A nanobody against a DUF1842 domain-containing protein

An aspartate, set in a β-strand just ahead of a pair of glycines, marked one end of the site on this DUF1842 domain-containing protein from Bacteroidota. The rest was mostly strand, mixing hydrophobic and polar side chains.

The target sequence: MEIEIFTICDHAQDTGGKLFIIGTFDMINSPAFPMVYPAFTIAGRMRFSRKEIGEHSFRIRALDPQGKELIQPIEGQIGIGEPAPFADYASTNFVINLQQVKLEYPGTYTFELYIDEEWKTGLKLMAIKPQ

The starting nanobody: QVQLVETGGGLVQAGGSLRLSCAASGNIFSIRTMGWFRQAPGKQRELVAAITSGGLRIYADSVKGRFTISRDNTKGSVYLQMNSLKPEDTAVYYCAADVRGRVRKNYQYWGRGTQVTVSS

In silico complex, binder last:
């Protein structure tokens, strides 16, 4: 299986199977910490081969600069059915909207995607206290 | 427009099971996500489980391993199988639907809710 898209953004939606992503970012600035970030979205697209039809586990972790869980891990399952005729793969999108996320410290925050308990990809978000 | 009607709530003893059903009508082919939320008295409404049209299912940590969300693609129905019920699961349970594929918050359409009461 492959991760085709995994990003943090201001807004995303899955409309008719098309993934709309607006305002991707990798850095935020705040004059003070702790801060509460009002809203952002984790969006992605996963691609599964015909050999991978069936049930898969799904997990997203978000970690603060000290390696502590920023939020409760987002956990679930993915049921992958038969691909379209003549297709070698099936794909699925996700749009995970987060609100009122408390950032305790400046530094590097990490978002990690696991499929079947295997790390597949990650993102870094820099939270900066400018001088 | 989408209309949602929940059924299957009631009173059950701790350790028991209930199955909630949600029937969708109207423009059901536009729905990308369906979810179950609950609200206990004096508390905020919280996500219990969500299922996307692409087969992704997510659960609140408090119900993982006890609750199972499923859907019937042919009927536009979503279900919540609730096993090993606890008094803390007592709440009004709401079915919700979203045409944008969002899974945690800000669903567009909501049912009226069904009461679940778990006695000790």
């Amino acid at each position: 299986m492959e991760i085709e898209i995994f990003t943090i953004c201001d807004h995303a939606q899955d409309t008719g199977g098309k993934l709309f992503i607006i305002g991707t970012f990798d850095m935020i600035n705040s004059p003070a910490f702790p801060m509460v970030y009002p809203a952002f979205t984790i969006a992605g697209r996963m691609r599964f081969s015909r050999k991978e039809i069936g049930e898969h586990s799904f997990r997203i972790r978000a970690l603060d600069p000290q390696g502590k869980e920023l939020i409760q891990p987002i956990e679930g399952q993915i049921g992958i059915g038969e691909p379209a005729p003549f297709a070698d793969y099936a794909s699925t999108n996700f749009v995970i909207n987060l609100q009122q996320v408390k950032l305790e410290y400046p530094g590097t925050y990490t978002f990690e995607l696991y499929i079947d308990e295997e790390w597949k990809t990650g993102l870094k978000l820099m939270a900066i206290k400018p001088q | 427009q989408v209309q949602l009607v929940e059924t299957g709530g009631g009173l059950v003893q701790a350790g028991g099971s209930l199955r909630l059903s949600c029937a969708a009508s109207g423009n059901i082919f536009s729905i990308r996500t369906m979810g179950w939320f609950r609200q206990a008295p004096g508390k905020q409404r919280e996500l219990v489980a969500a299922i996307t049209s692409g087969g992704l299912r997510i659960y609140a940590d408090s119900v993982k391993g006890r609750f199972t969300i499923s859907r019937d693609n042919t009927k536009g129905s979503v279900y919540l199988q609730m096993n090993s019920l606890k008094p803390e699961d007592t709440a009004v349970y709401y079915c919700a639907a979203d045409v944008r594929g969002r899974v945690r918050k800000n669903y567009q359409y909501w049912g009226r809710g069904t009461q679940v009461t778990v006695s000790s």

All structures and binding effects here were predicted by a model, and none is an experimental finding. Numbering runs sequentially along each chain, without an antibody scheme.

At the outset, the binder's CDR2 paired backbone to backbone with target Glu75, Gln77 and Gly79. CDR3 ran along target Val95 to Gln99 and, like CDR1, reached that aspartate, Asp14. Each variant was built on the parent sequence, the best design up to that point.

I58Y replaced a CDR2 isoleucine that packed against target Ile74. It was predicted to make binding far weaker. No reliable complex emerged, perhaps because the larger ring suited this spot less well than a compact aliphatic group.

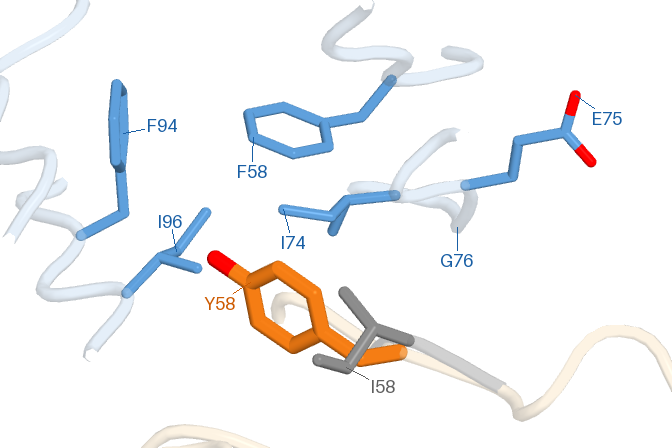
I58Y, laid onto the parent's pose near target Phe58 and Ile74, with the old side chain gray, the new one orange and target residues blue. In every panel, a dashed line is a polar contact in that particular model; a bond that most other predictions lack is treated as absent in the text.

G55A added a methyl group where the CDR2 backbone hydrogen-bonded to that of target Gly79. One would expect this variant to bind much more weakly than its parent. The model could not place it with confidence. Glycine adopts backbone angles that other residues resist, and the pairing may have depended on them.

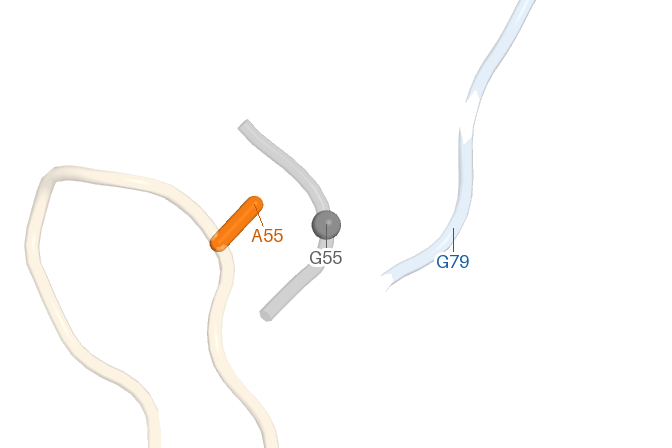
G55A beside target Gly79.

G55K/R102H changed the same glycine along with a CDR3 arginine that rested on target Asn97. With these mutations, the binder likely ranked far below the parent and had no dependable pose. Losing the glycine could have been enough, so the histidine's effect remained unknown.

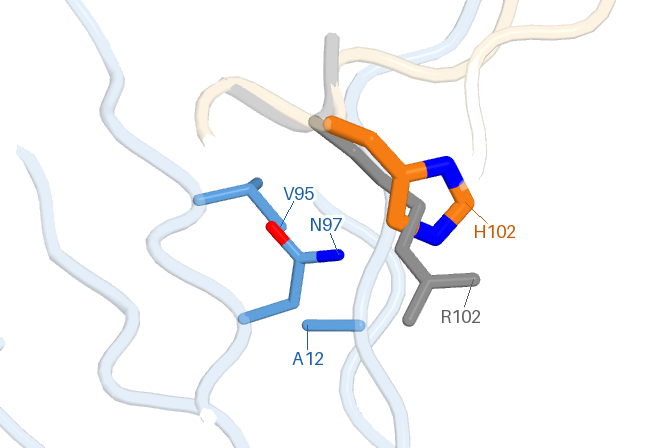
R102H, laid onto the parent's pose near target Ala12, Val95 and Asn97.

G55W put the largest side chain at that contact with target Gly79. It made predicted binding far weaker, again without a convincing complex. Since small, charged and aromatic replacements had all fared alike, the position probably needed glycine itself.

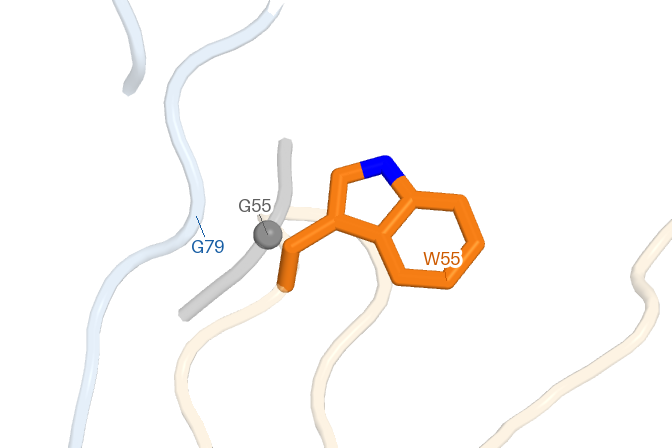
G55W beside target Gly79.

Y59N/K105N altered a CDR2 tyrosine whose backbone paired with target Glu75, and a CDR3 lysine that lay against target Gln99 and bonded through its backbone to Asn97. One would expect tighter binding from this variant, which became the parent sequence. Binder Asn105 kept those contacts and added a hydrogen bond to Asn97, whereas Asn59 only grazed the target. Binder Leu56 gained target Phe94, and Ile58 left target Ile74. Matching amide with amide may have helped, but neither mutation was tested alone.

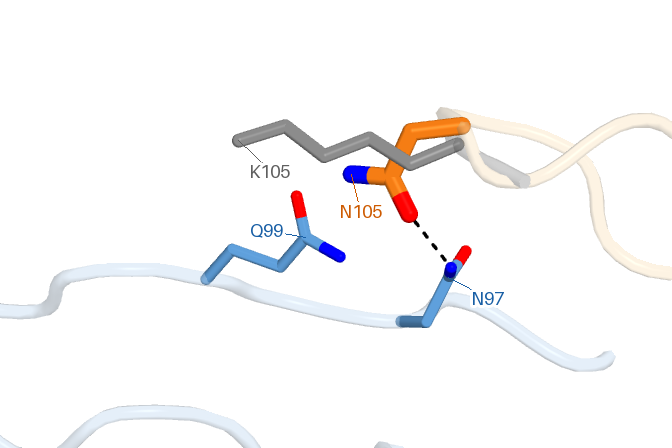
K105N with target Asn97 and Gln99.

R102K kept the positive charge on the CDR3 residue lying against target Asn97. The binder likely ranked alongside the parent, which was retained. The lysine bonded to the backbone of target Ala12 instead. Elsewhere, binder Asp61 and Asn106 gained hydrogen bonds while Arg104 lost its own, changes that apparently balanced out.

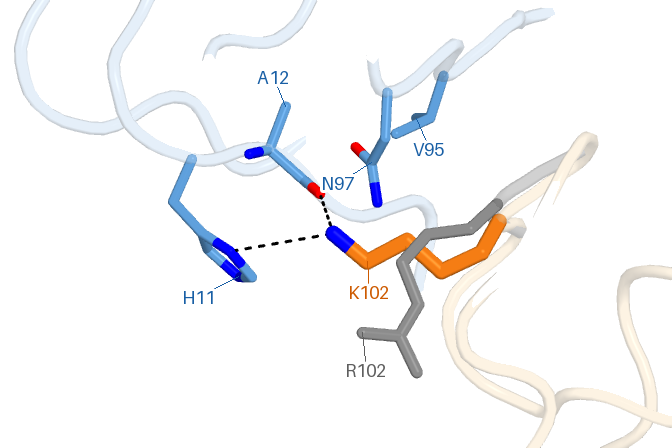
R102K with target His11, Ala12, Val95 and Asn97.

R57S shortened a CDR2 arginine that formed a salt bridge with target Glu55 and paired with the Gln77 backbone. The modelled effect was far weaker binding, with no trustworthy pose. Serine could still offer the backbone groups, so the missing long, charged side chain was the likelier cause.

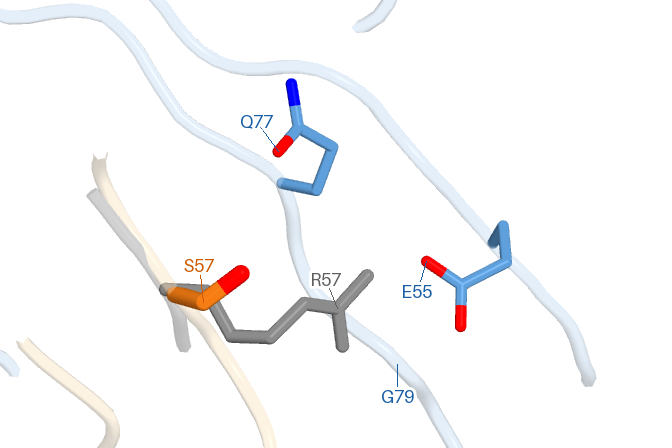
R57S, laid onto the parent's pose near target Glu55, Gln77 and Gly79.

R104I replaced a CDR3 arginine that packed on target Ile96 and Leu98 and bonded to the Asn97 backbone. One would expect this variant to bind more tightly, and it was carried forward. The isoleucine kept only the Ile96 contact, while framework Asp61 gained a hydrogen bond to target Gln72. A branched, strand-favoring hydrophobe plausibly suited this nonpolar patch better than a flexible, charged residue.

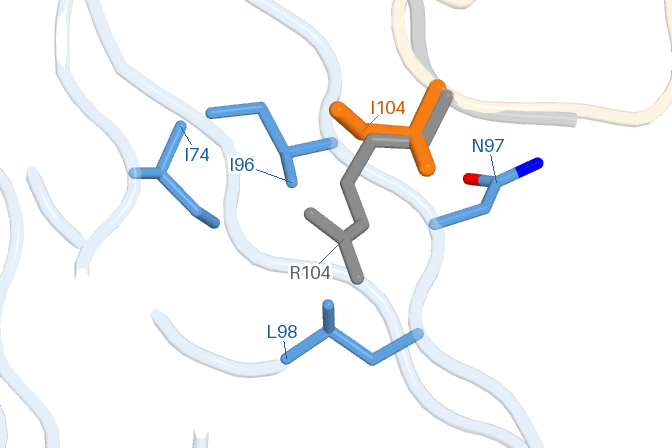
R104I with target Ile74, Ile96, Asn97 and Leu98.

G54H/R100N changed a CDR2 glycine whose backbone bonded to target Thr92, and a CDR3 arginine that packed on and bonded to target Gln13 while pairing with the Asp14 backbone. The binder likely ranked below the parent. His54 barely reached the target. Asn100 kept the packing and pairing but traded the Gln13 hydrogen bond for one to Thr15. The lost Thr92 bond was a possible cause, though this variant could not separate the mutations.

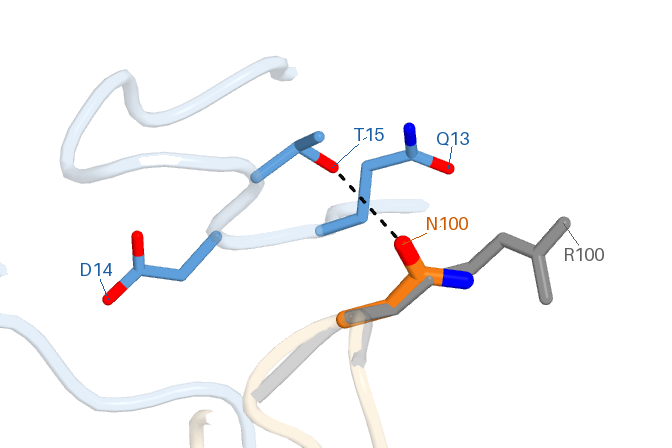
R100N with target Gln13, Asp14 and Thr15.

L56G removed the CDR2 side chain that packed against target Phe58 and Ile78. It was predicted to weaken binding greatly, and no confident arrangement was found. The leucine probably served as a hydrophobic anchor, and glycine would also have loosened the loop.

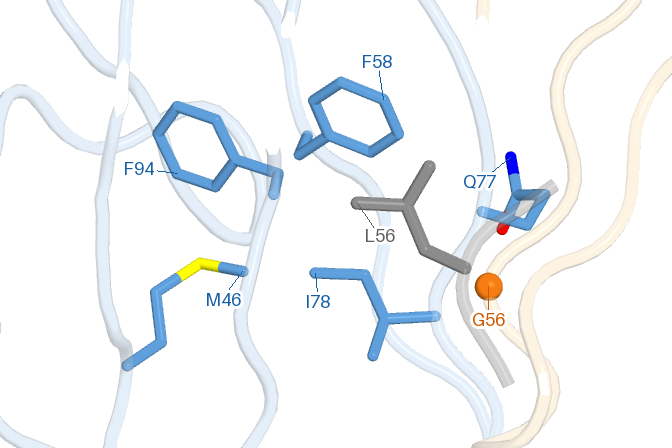
L56G, laid onto the parent's pose near target Met46, Phe58, Ile78 and Phe94.

R100N alone revisited the arginine at target Gln13 and Asp14. One would expect this variant to bind about as tightly as the parent, which stayed in place. The asparagine again kept the backbone pairing and bonded to target Thr15. The charge therefore seemed dispensable, pointing to G54H as the liability in the earlier pair.

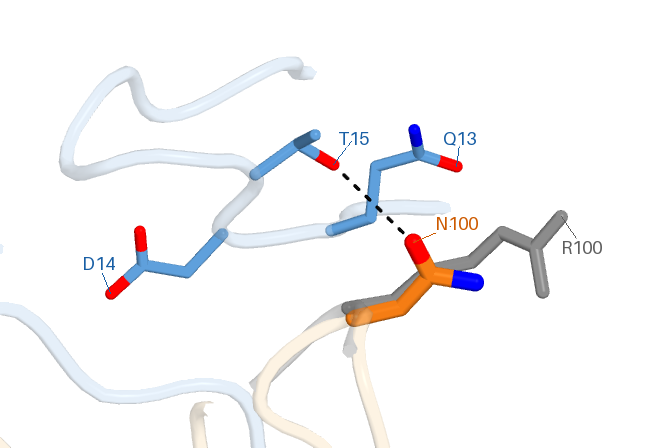
R100N with target Gln13, Asp14 and Thr15.

V103L lengthened a CDR3 residue whose backbone paired with target Val95. With it, the binder likely ranked above the parent, and the mutation was kept. The leucine preserved the pairing and packed on target Ile96, while binder Asn106 gained a hydrogen bond to Asn97. The extra reach presumably covered more of the hydrophobic surface.

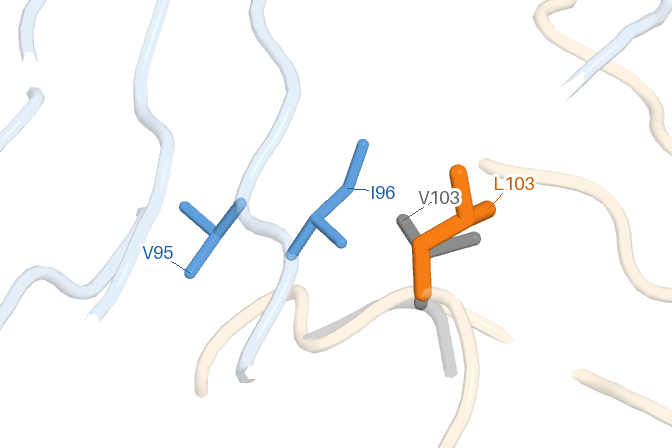
V103L with target Val95 and Ile96.

R32H replaced the CDR1 arginine that formed a salt bridge with target Asp14 and packed on it and Gly16. Predicted binding became weaker. The histidine bonded to the backbone of both residues and packed on Asp14 and Thr15, but this apparently did not make up for the lost charge pair.

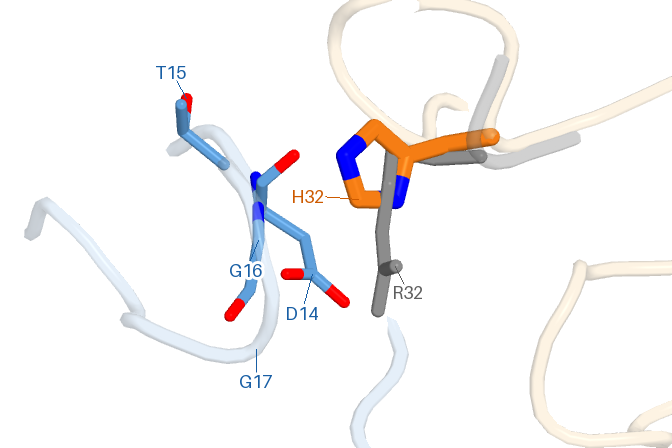
R32H with target Asp14, Thr15, Gly16 and Gly17.

G101S/N105W changed a CDR3 glycine that skimmed target Asp14 and Val95, and the asparagine that bonded to the target Asn97 backbone. One would expect far weaker binding from this variant, which had no credible pose. Either a restricted loop at 101 or a bulky ring at 105 could have been responsible.

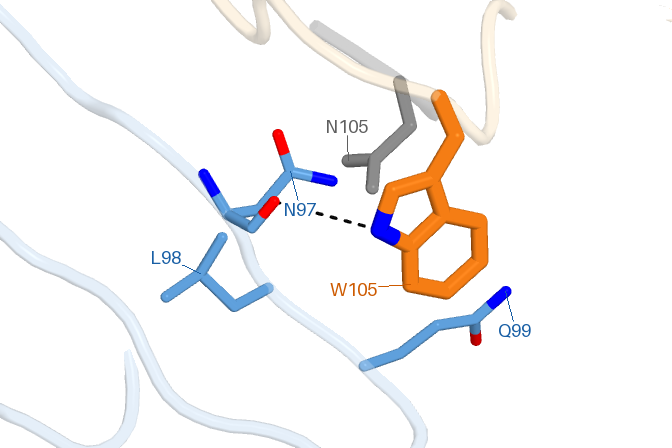
N105W with target Asn97, Leu98 and Gln99.

I58Y came up again, now in a parent whose isoleucine packed on target Phe58. The binder likely ranked below that parent. This time a complex formed, with the tyrosine against target Ile74. The ring could evidently be accommodated, but in both backgrounds isoleucine appeared the better fit.

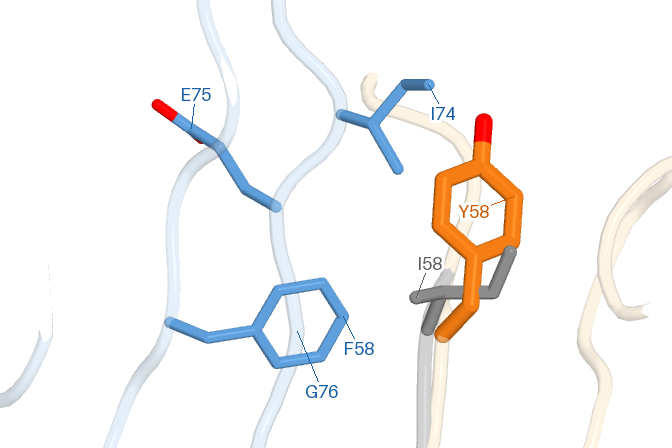
I58Y with target Phe58, Ile74, Glu75 and Gly76.

G54N altered a CDR2 glycine that by now only brushed target Gly79 and Thr92. It made computed binding weaker. The asparagine made no firmer contact, and although binder Asn105 gained packing on target Gln99, Leu56 lost target Phe94 and Asp61 lost its bond to Gln72. As with histidine, a side chain here may have disturbed the CDR2 turn.

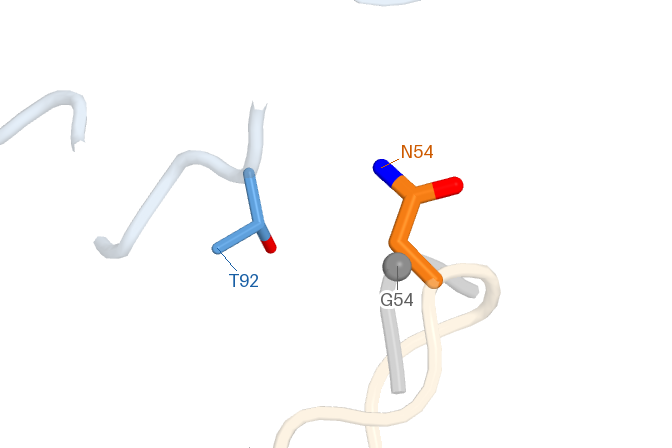
G54N beside target Thr92.

R32L/R100V replaced the arginine salt-bridged to target Asp14 and the arginine that packed on Gln13 and paired with the Asp14 backbone. One would expect this variant to bind more weakly. Val100 kept those contacts, but Leu32 merely packed on Asp14. CDR2 contacts also shifted, and binder Asn106 lost its bond to target Asn97. The missing salt bridge would fit the R32H result, although neither mutation was isolated.

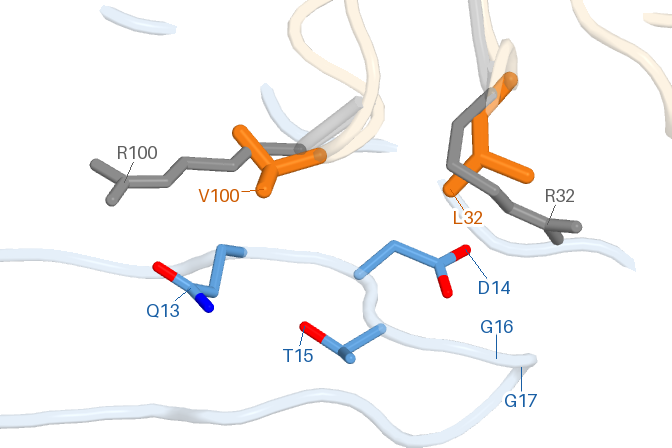
R32L/R100V with target Gln13, Asp14, Thr15 and Gly16.

The best design carried Y59N/V103L/R104I/K105N. It had a confidently modelled interface and was predicted to bind far better than the starting nanobody.

Its sequence: QVQLVETGGGLVQAGGSLRLSCAASGNIFSIRTMGWFRQAPGKQRELVAAITSGGLRINADSVKGRFTISRDNTKGSVYLQMNSLKPEDTAVYYCAADVRGRLINNYQYWGRGTQVTVSS

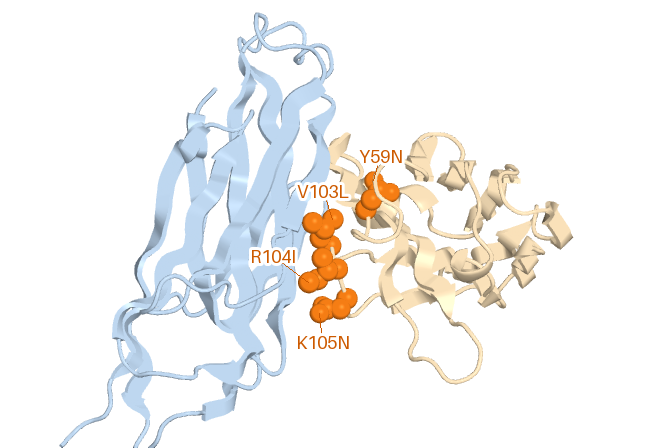
The final complex, with the target pale blue, the binder pale orange and side chains that differ from the start as orange spheres.

The predictions favored a binder that paired its backbone with the target's strands and anchored that pairing with well-matched side chains. In CDR2, this meant glycines at 54 and especially 55, Leu56 against target Phe58, Ile78 and Phe94, Arg57 at target Glu55, and a compact isoleucine at 58. In CDR1, it meant a positively charged Arg32 at target Asp14. In CDR3, it meant aliphatic residues at 103 and 104 over target Ile96, followed by asparagines bonding to Asn97 and Gln99, though the benefit of Asn105 was seen only together with Asn59. Position 100 tolerated asparagine, and 102 lysine. The changes to avoid were side chains on the CDR2 glycines, tyrosine at 58, the G101S/N105W pair, and loss of the leucine anchor or of the salt bridges from Arg32 and Arg57.